# Mutating a nanobody against a TonB family protein

The surface this nanobody covers on its target, a TonB family protein from Fluviicola, has three parts: a largely hydrophobic helix face, strands offering backbone hydrogen bonds and a lysine, and an acidic loop.

Target sequence: MKLKNLVLISAIQFICGTAFTQTTEWEAAPPPTQEAESKTKKPTVNESGEVFYDIVDEGAEFPGGLGALKKYMSENLTYPQIALEKGISGKCFIQVYILKDGSISNVAVKKGVADCPECDAEAVRMVKGMPKWIPAKINGQVVNSTYNLPVTFKLN

Starting nanobody sequence: QVQLVESGGGSVQAGGSLRLSCAASGSISVFQILGWFRQAPGKEREGVAALDQLEDSTYYANSVKGRFTVSLDNAKNTVYLQMNSLKPEDTALYYCAALRDDNGDELDEKYYKYWGQGTQVTVSA

Predicted structure:
Amino acid sequence: MKLKNLVLISAIQFICGTAFTQTTEWEAAPPPTQEAESKTKKPTVNESGEVFYDIVDEGAEFPGGLGALKKYMSENLTYPQIALEKGISGKCFIQVYILKDGSISNVAVKKGVADCPECDAEAVRMVKGMPKWIPAKINGQVVNSTYNLPVTFKLN
Amino acid sequence: QVQLVESGGGSVQAGGSLRLSCAASGSISVFQILGWFRQAPGKEREGVAALDQLEDSTYYANSVKGRFTVSLDNAKNTVYLQMNSLKPEDTALYYCAALRDDNGDELDEKYYKYWGQGTQVTVSA
């Protein structure tokens, strides 16, 4: 009689206890699935011992936001002539190292455009020419951080 | 703190269509990447689709390519997943997720920091 009719109370207890375990099991917060321990949770340390965070509370931002970043890139990226002649297109992934004062201290190519070192060099040049960014924060404190920026070379 | 809220889930027969919505409590334009993930009971969560606002690019899992379309309406602060030609295999809890930057693998959940609570999609044979 009971467990069927008013019983859902008991089923709740069996399944997960009241609300907190049941919800957690099916809507499980997406834990970062880390295959390599050094890639996402730990900060990057450069040759000078400076610590750069990739997981922050407030991310670094290009001045004026994503729209301004898009405009800067469209106005400042030059398609290398040799890539145009060869019909090369692709996406270059740049890691930008942003200091607490918003200046860019380093620019690294994480993944370049296949067969186009000139594309990679142009992406780096463009990023090095950027204005100061708004720095990242952890617990309200400015920190050095990284920003992963795709730079696309596309033929129209 | 931006929150993502999915809606539009439900039950549908195989071959049918659904459109999922994901509304942001703050401006969605702060995120470079907006993604959709799904998890069927007893399976690992998998990336379904993603949209890059900086590059105007879209990405799809092979299992949904040609059937699903991700899109964005900045004026409504909402990202959509149009799901056509639904199959029983598409039955899952679907999550909206977001990133402020792009680290080169737009369908890998480990890079996404912002997540919704999920909306259920059930496809009957």

All structures and binding outcomes here are computed predictions, not measurements. Residues are numbered sequentially along each chain, not by an antibody scheme. Each candidate is built on the best design so far and compared with it. Mutations are always in the binder, whose binding loops are CDR1, CDR2 and CDR3.

## Leu54 to Glu

In CDR2, Leu54 nestles against target Leu66, Leu69, Lys70, Met73 and Pro150. What happens with glutamate there?

Result: Computed binding goes down sharply, and the model cannot place the binder reliably. Burying a charge in this greasy patch is probably costly. Leucine stays.

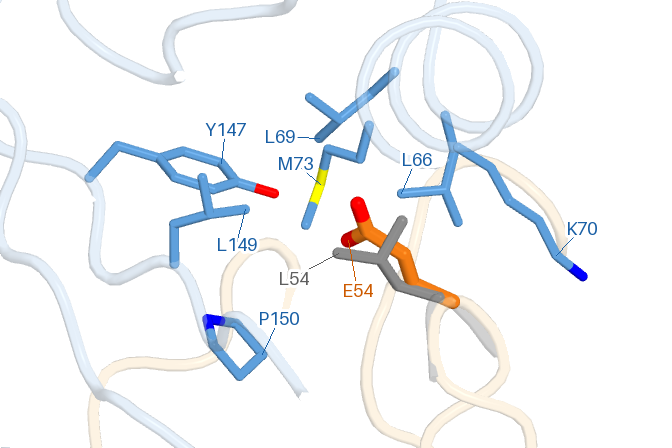
Leu54 to Glu, overlaid on the earlier pose, with the old side chain gray, the new one orange and target residues, including Leu66, Leu69 and Met73, blue. Each close-up shows one of several predicted models, with close polar atoms joined by dashes; the description keeps to bonds found in a majority of the models.

## Arg100 to Gly

Arg100 in CDR3 rests against target Gly59, and its backbone hydrogen-bonds to target Tyr147. What does removing its side chain do?

Result: The mutation is predicted to be harmless, but is not kept. Gly100 only grazes target Asn148. In a shifted pose, binder Gln39 meets target Ala29 and binder Glu106 pairs with target Lys91, perhaps offsetting the loss.

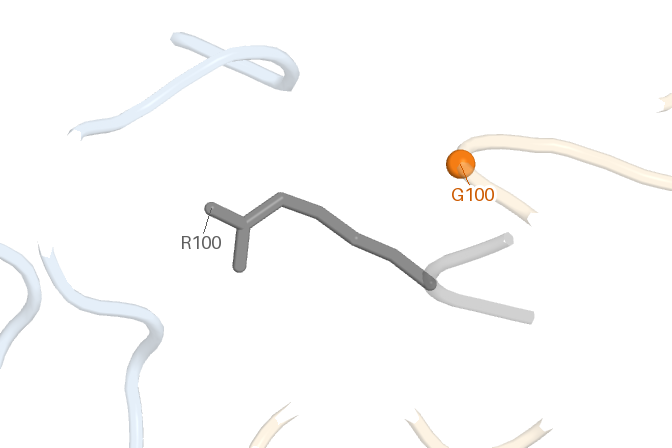
Arg100 to Gly, with the old binder overlaid on the new pose.

## Asp102 to Gly and Tyr111 to Ile

In CDR3, Asp102 touches target Pro150 and shares a backbone hydrogen bond with target Asn148, while Tyr111 has no stable contact. How do glycine and isoleucine fare?

Result: Computed binding is about the same, and neither is kept. Gly102 loses the proline contact but retains the backbone bond, which needs no side chain. Ile111 finds no lasting partner.

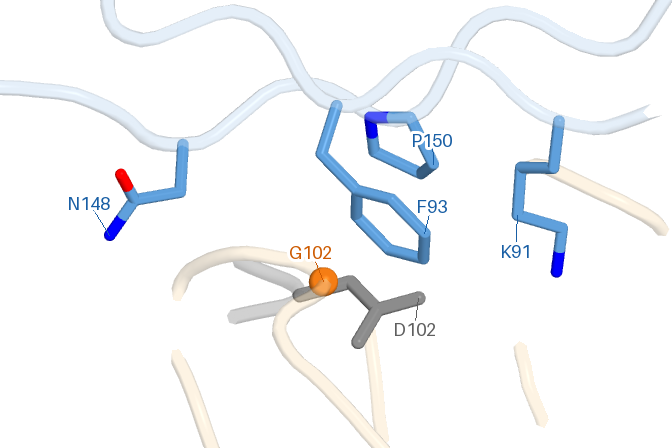
Asp102 to Gly beside target Lys91, Phe93, Asn148 and Pro150.

## Tyr114 to Gly

Tyr114 in CDR3 has no consistent contact with the target. Does changing it to glycine matter?

Result: This candidate is predicted to bind about as well and is set aside. The pose moves, but Gly114 is equally unengaged, suggesting that the ring contributes little here.

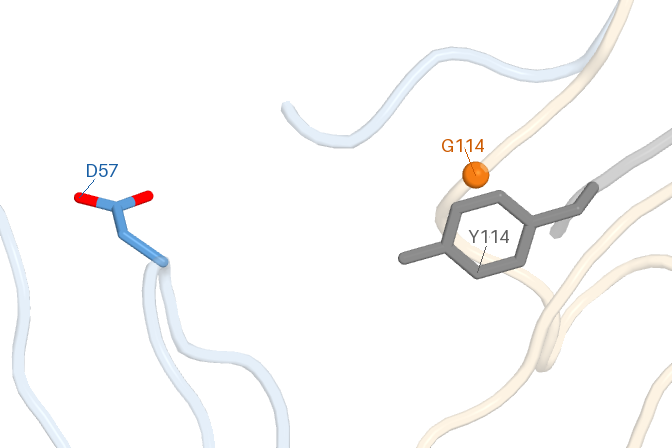
Tyr114 to Gly near target Asp57.

## Tyr59 to Trp

Tyr59 in CDR2 hydrogen-bonds to target Lys91. What follows from a larger ring with no hydroxyl?

Result: Computed binding hardly changes, so tyrosine stays. Trp59 merely brushes the lysine, while binder Gln39 reaches target Ala29. The hydrogen bond appears dispensable.

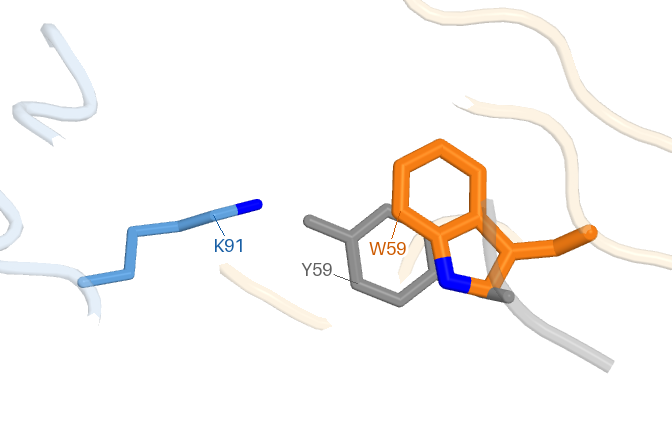
Tyr59 to Trp beside target Lys91.

## Gln32 to Arg and Arg100 to Trp

Gln32 in CDR1 hydrogen-bonds to target Tyr147 and touches Pro150. Binder Arg100 meets target Gly59 and, through its backbone, Tyr147. What do arginine and tryptophan do in their places?

Result: The candidate is predicted to bind more tightly and becomes the best design so far. In a shifted pose, Arg32 lies against target Leu66, and Trp100 covers target Val56, Gly59 and Tyr147, keeping the backbone bond. Binder Lys113 and Tyr114 gain polar links to target Glu37 and Asp57 respectively, while binder Leu54 leaves Pro150. The broad ring may suit the target loop, but neither mutation can be credited alone.

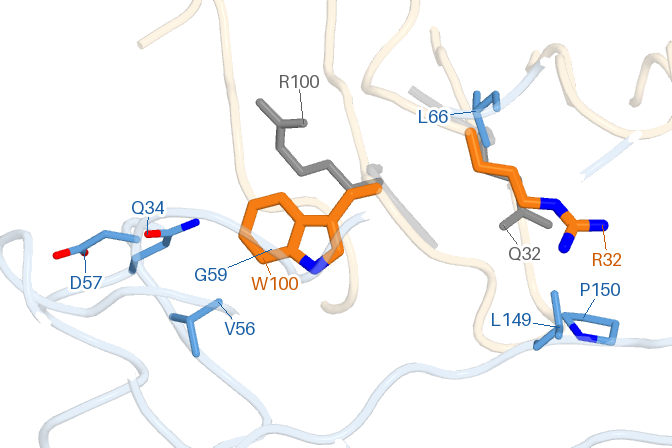
Gln32 to Arg and Arg100 to Trp among target residues including Val56, Gly59 and Leu66.

## Gly104 to Trp and Lys113 to Asn

In CDR3, Gly104 skims target Phe93, and Lys113 forms a salt bridge with target Glu37. What if they become tryptophan and asparagine?

Result: The pair is predicted to be harmful and is dropped. Trp104 leans on target Phe93 and Asn113 on target Ile55, but the binder moves, losing the salt bridge and its Trp100 backbone bond to target Tyr147. Those losses may outweigh the added packing.

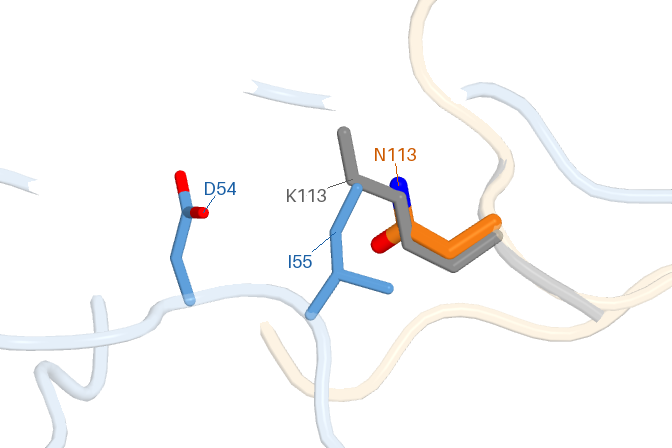
Lys113 to Asn near target Asp54 and Ile55, with the old binder overlaid on the new pose.

## Glu55 to Asp and Asp102 to Ser

Glu55 in CDR2 makes a salt bridge to target Lys91 and a hydrogen bond to Thr152. Binder Asp102 contacts target Asn148 and Pro150. How do a shorter acid and a neutral serine compare?

Result: Computed binding goes up, and both mutations carry forward. Asp55 keeps the salt bridge, and Ser102 a backbone bond to Asn148. Binder Arg32 now hydrogen-bonds to target Tyr147 and Asn148. Target Lys70 trades contacts with binder Leu54 and Asp56 for a bond to the binder's Gln53 backbone. The smaller side chains may together let the loops settle against the strand.

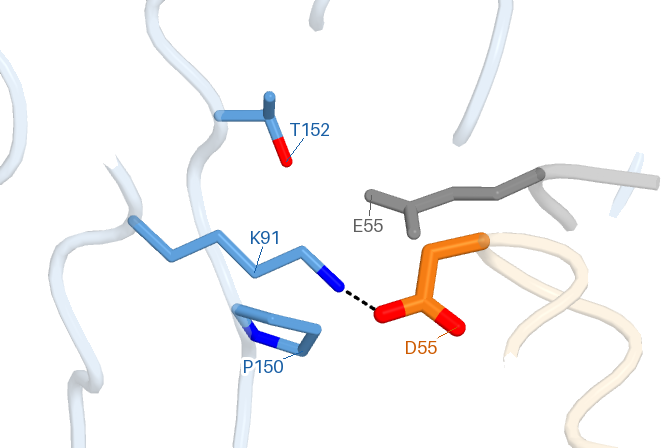
Glu55 to Asp beside target Lys91, Pro150 and Thr152.

## Leu54 to Trp and Trp100 to Asp

Leu54 sits against target Leu69, Met73 and Pro150, while Trp100 lines target Asp57, Glu58 and Gly59. What comes of tryptophan at the first and aspartate at the second?

Result: Predicted binding is far weaker, with no dependable pose, and both are discarded. Tryptophan could crowd the helix and aspartate could repel the acidic loop, but their effects cannot be separated.

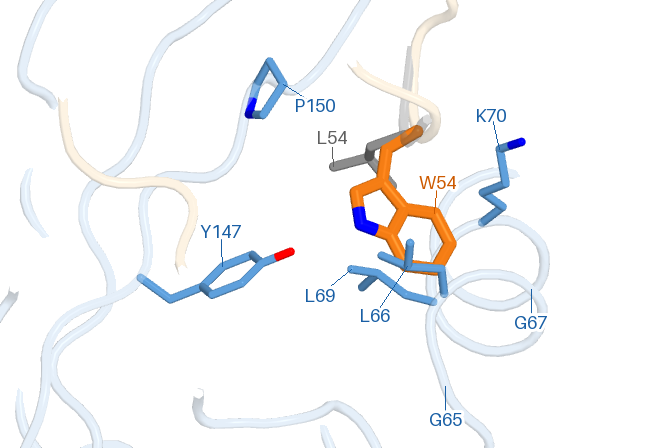
Leu54 to Trp, overlaid on the earlier pose, near target Leu66, Leu69 and Pro150.

## Asp101 to Ser

Asp101 in CDR3 lies against target Tyr147 and Asn148, hydrogen-bonding to the latter's backbone and side chain. How does serine do?

Result: It is predicted to be harmless, though it is not adopted. Ser101 keeps only the tyrosine contact. As the pose shifts, binder Asn103 bonds to the backbone of target Asp54, possibly compensating.

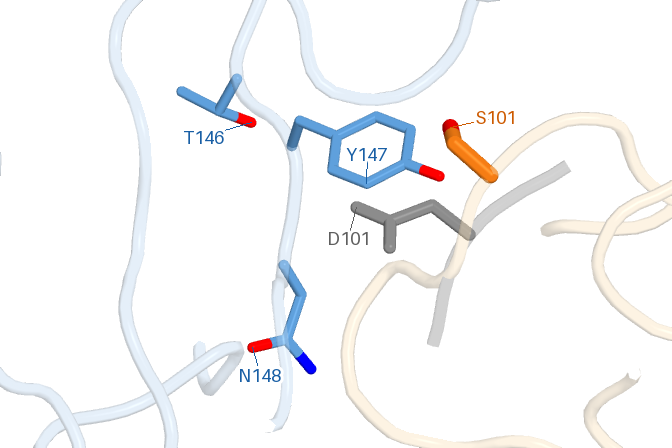
Asp101 to Ser beside target Thr146, Tyr147 and Asn148.

## Leu54 to Glu and Asp101 to Met

Leu54 contacts target Leu69, Met73 and Pro150, and Asp101 holds target Tyr147 and Asn148. What about glutamate and methionine together?

Result: Computed binding falls steeply, no reliable placement emerges, and neither is kept. Glu54 alone did the same earlier, making it the likelier cause.

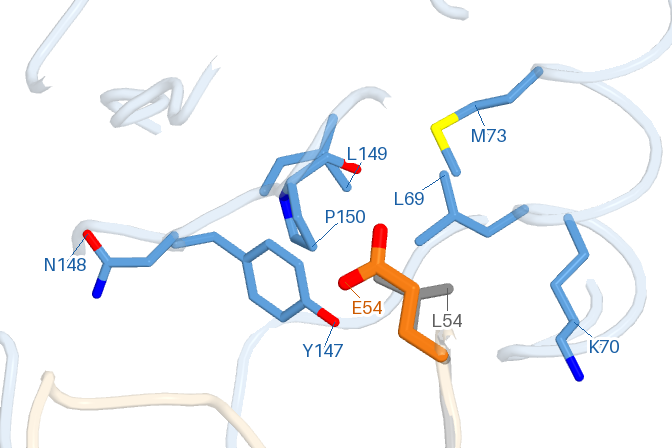
Leu54 to Glu, overlaid on the earlier pose, near target Leu69, Met73 and Pro150.

## Asp101 to Ile

Asp101 touches target Tyr147 and hydrogen-bonds to target Asn148. What changes with nonpolar isoleucine?

Result: Predicted binding stays level, and aspartate remains. Ile101 fits against target Gly59 and Tyr147. Binder Asn103 gains bonds to the backbones of target Asp54 and Thr146, while binder Trp100 and Ser102 lose hydrogen bonds. The exchanges seem to balance.

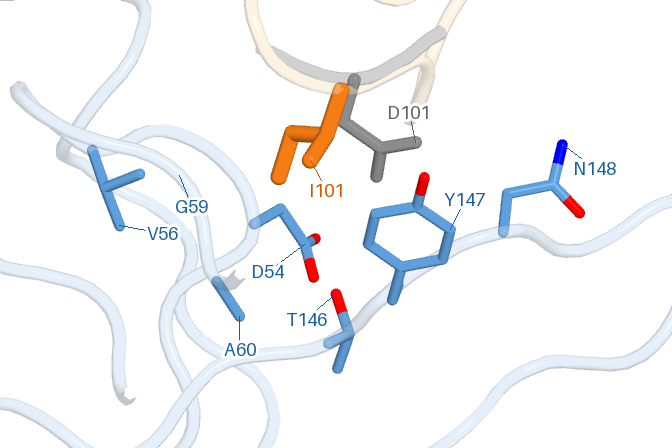
Asp101 to Ile near target Gly59, Tyr147 and Asn148.

## Phe31 to Ile

Phe31 in CDR1 makes only glancing contact with target Leu66. What does a smaller, branched side chain do?

Result: The mutation is predicted to be helpful and is kept. Ile31 still scarcely reaches Leu66, so its own contacts do not explain the gain. Nearby, binder Ser29 hydrogen-bonds to target Glu61 and the Leu66 backbone, and binder Val30 meets Glu61, although binder Trp100 loses its bond to target Asp57. Isoleucine may let CDR1 lie closer to the target.

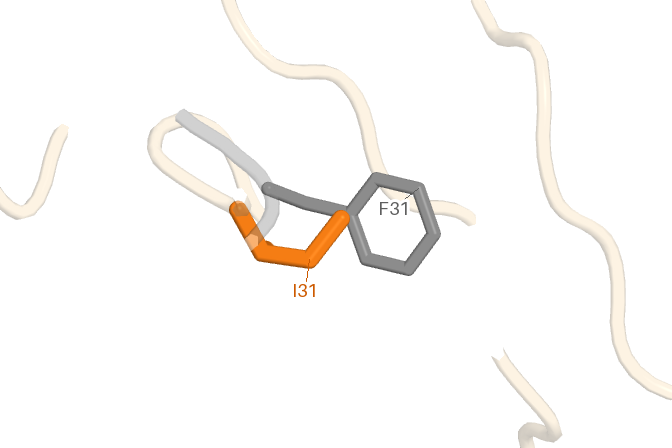
Phe31 to Ile in close-up.

## Ser102 to Gln and Asn103 to Trp

Both CDR3 residues hydrogen-bond to target Asn148, Ser102 through its backbone. What happens when they grow to glutamine and tryptophan?

Result: The candidate is predicted to bind much more weakly and is dropped. Trp103 rests on target Phe93 and Asn148, but Gln102 hardly reaches Asn148, and both hydrogen bonds disappear. The added bulk may disturb the fit along the strand.

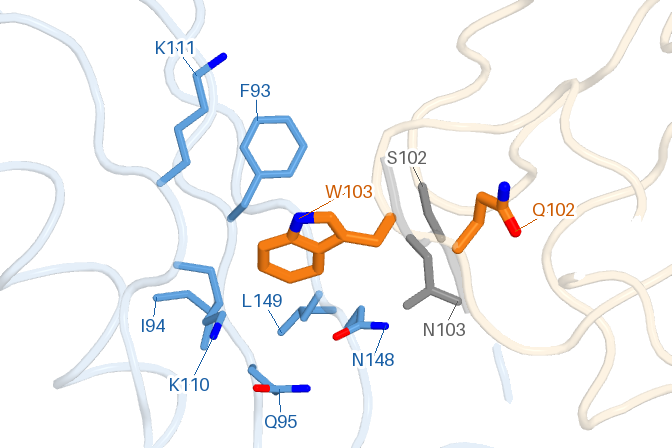
Ser102 to Gln and Asn103 to Trp near target Phe93 and Asn148, with the old binder overlaid on the new pose.

## Arg32 to Ala and Asp101 to Tyr

Arg32 touches target Leu66 and hydrogen-bonds to target Tyr147 and Asn148, which binder Asp101 also contacts. How do alanine and tyrosine fare?

Result: Together they are predicted to be very harmful, and neither stays. Ala32 grazes target Leu66 and Tyr147, and Tyr101 just reaches target Asp54. The binder shifts, and its Trp100 loses the bond to Tyr147. Losing so much bonding to the strand probably explains the decline.

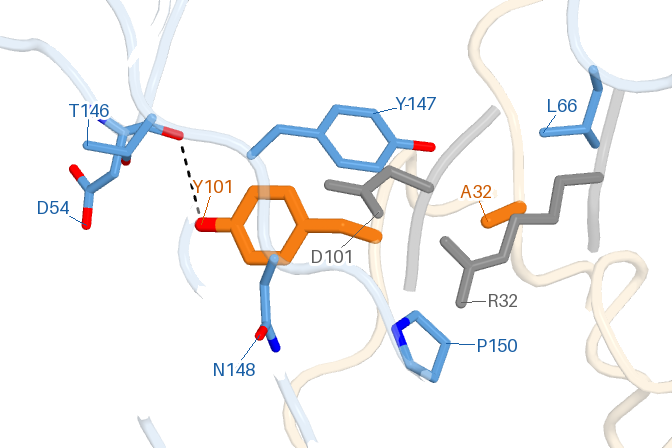
Arg32 to Ala and Asp101 to Tyr near target Asp54, Leu66, Tyr147 and Asn148.

## Arg32 to Trp and Asp101 to His

Arg32 spans target Leu66, Tyr147 and Asn148, with binder Asp101 also on the latter two. What if tryptophan and histidine replace them?

Result: Computed binding goes far down, and the pair is rejected. In an altered pose, Trp32 contacts target Leu66, Leu69, Trp133 and Leu149, while His101 skims Tyr147. Binder Trp100 and Ser102 lose their backbone bonds to the strand, though binder Asn103 gains a bond there. Extra hydrophobic contact apparently cannot replace the polar network.

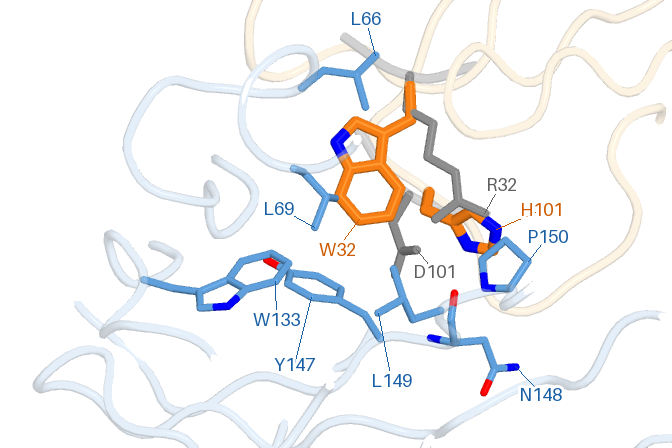
Arg32 to Trp and Asp101 to His near target Leu66, Leu69, Trp133 and Tyr147.

## Trp100 to Gly and Ser102 to Asp

Trp100 lies along target Val56 through Gly59, and the backbones of Trp100 and Ser102 bond to target Tyr147 and Asn148 respectively. What do glycine and aspartate do here?

Result: Much weaker binding is predicted, so neither is kept. Asp102 retains its backbone bond, but Gly100 only brushes Tyr147, the pose shifts, and binder Asp101 loses its bonds to Asn148. Glycine was tolerated in place of Arg100, so the interface may since have come to rely on the ring, though Asp102 could share the blame.

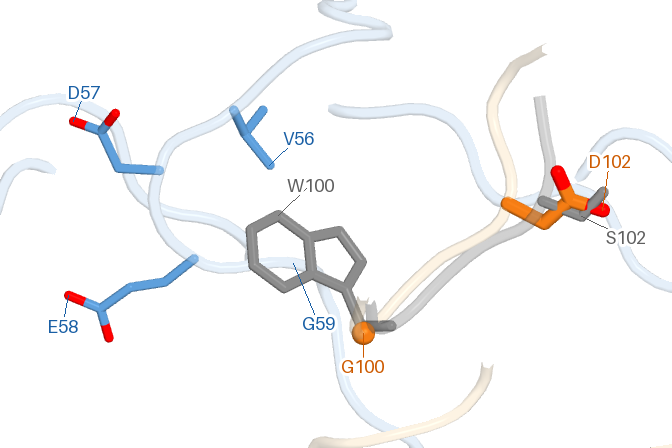
Trp100 to Gly and Ser102 to Asp with target Val56, Asp57, Glu58 and Gly59.

## What does this target want from a binder?

The overall best design combines Phe31 to Ile, Gln32 to Arg, Glu55 to Asp, Arg100 to Trp and Asp102 to Ser. It is predicted to bind far more tightly than the starting nanobody, with a confidently modelled interface.

Final sequence: QVQLVESGGGSVQAGGSLRLSCAASGSISVIRILGWFRQAPGKEREGVAALDQLDDSTYYANSVKGRFTVSLDNAKNTVYLQMNSLKPEDTALYYCAALWDSNGDELDEKYYKYWGQGTQVTVSA

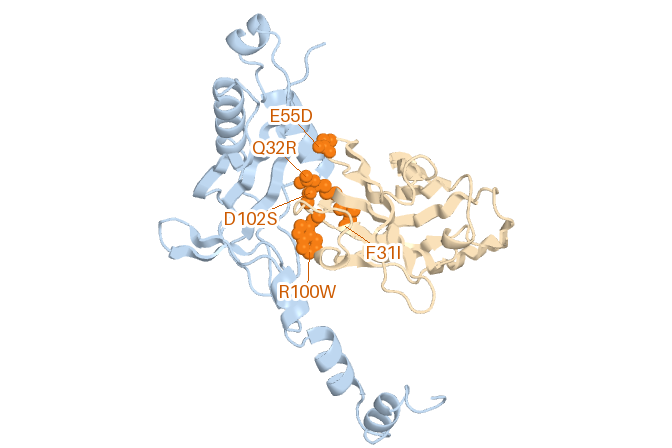
The whole final complex, with the target pale blue, the binder pale orange and the mutated side chains as orange spheres.

At the target's helix, the predictions favor a medium-sized hydrophobic side chain, binder Leu54, with neighboring Asp55 supplying an acid for target Lys91. Along the acidic loop they favor the broad ring of binder Trp100. Binder Ile31 seems to help indirectly, through its neighbors Ser29 and Val30.

At target Tyr147 and Asn148, they favor hydrogen bonds from the binder's long Arg32 and its residues 100 to 103, with a small side chain at 102. Binder position 101 tolerates serine or isoleucine as well as aspartate.

The predictions argue most directly against an acid at binder position 54. Less certainly, because the mutations came in pairs, they disfavor tryptophan there, replacing Arg32 or Trp100, and adding bulky rings at binder positions 101, 103 or 104. New packing that costs hydrogen bonds to the strand is at best an even trade in these models.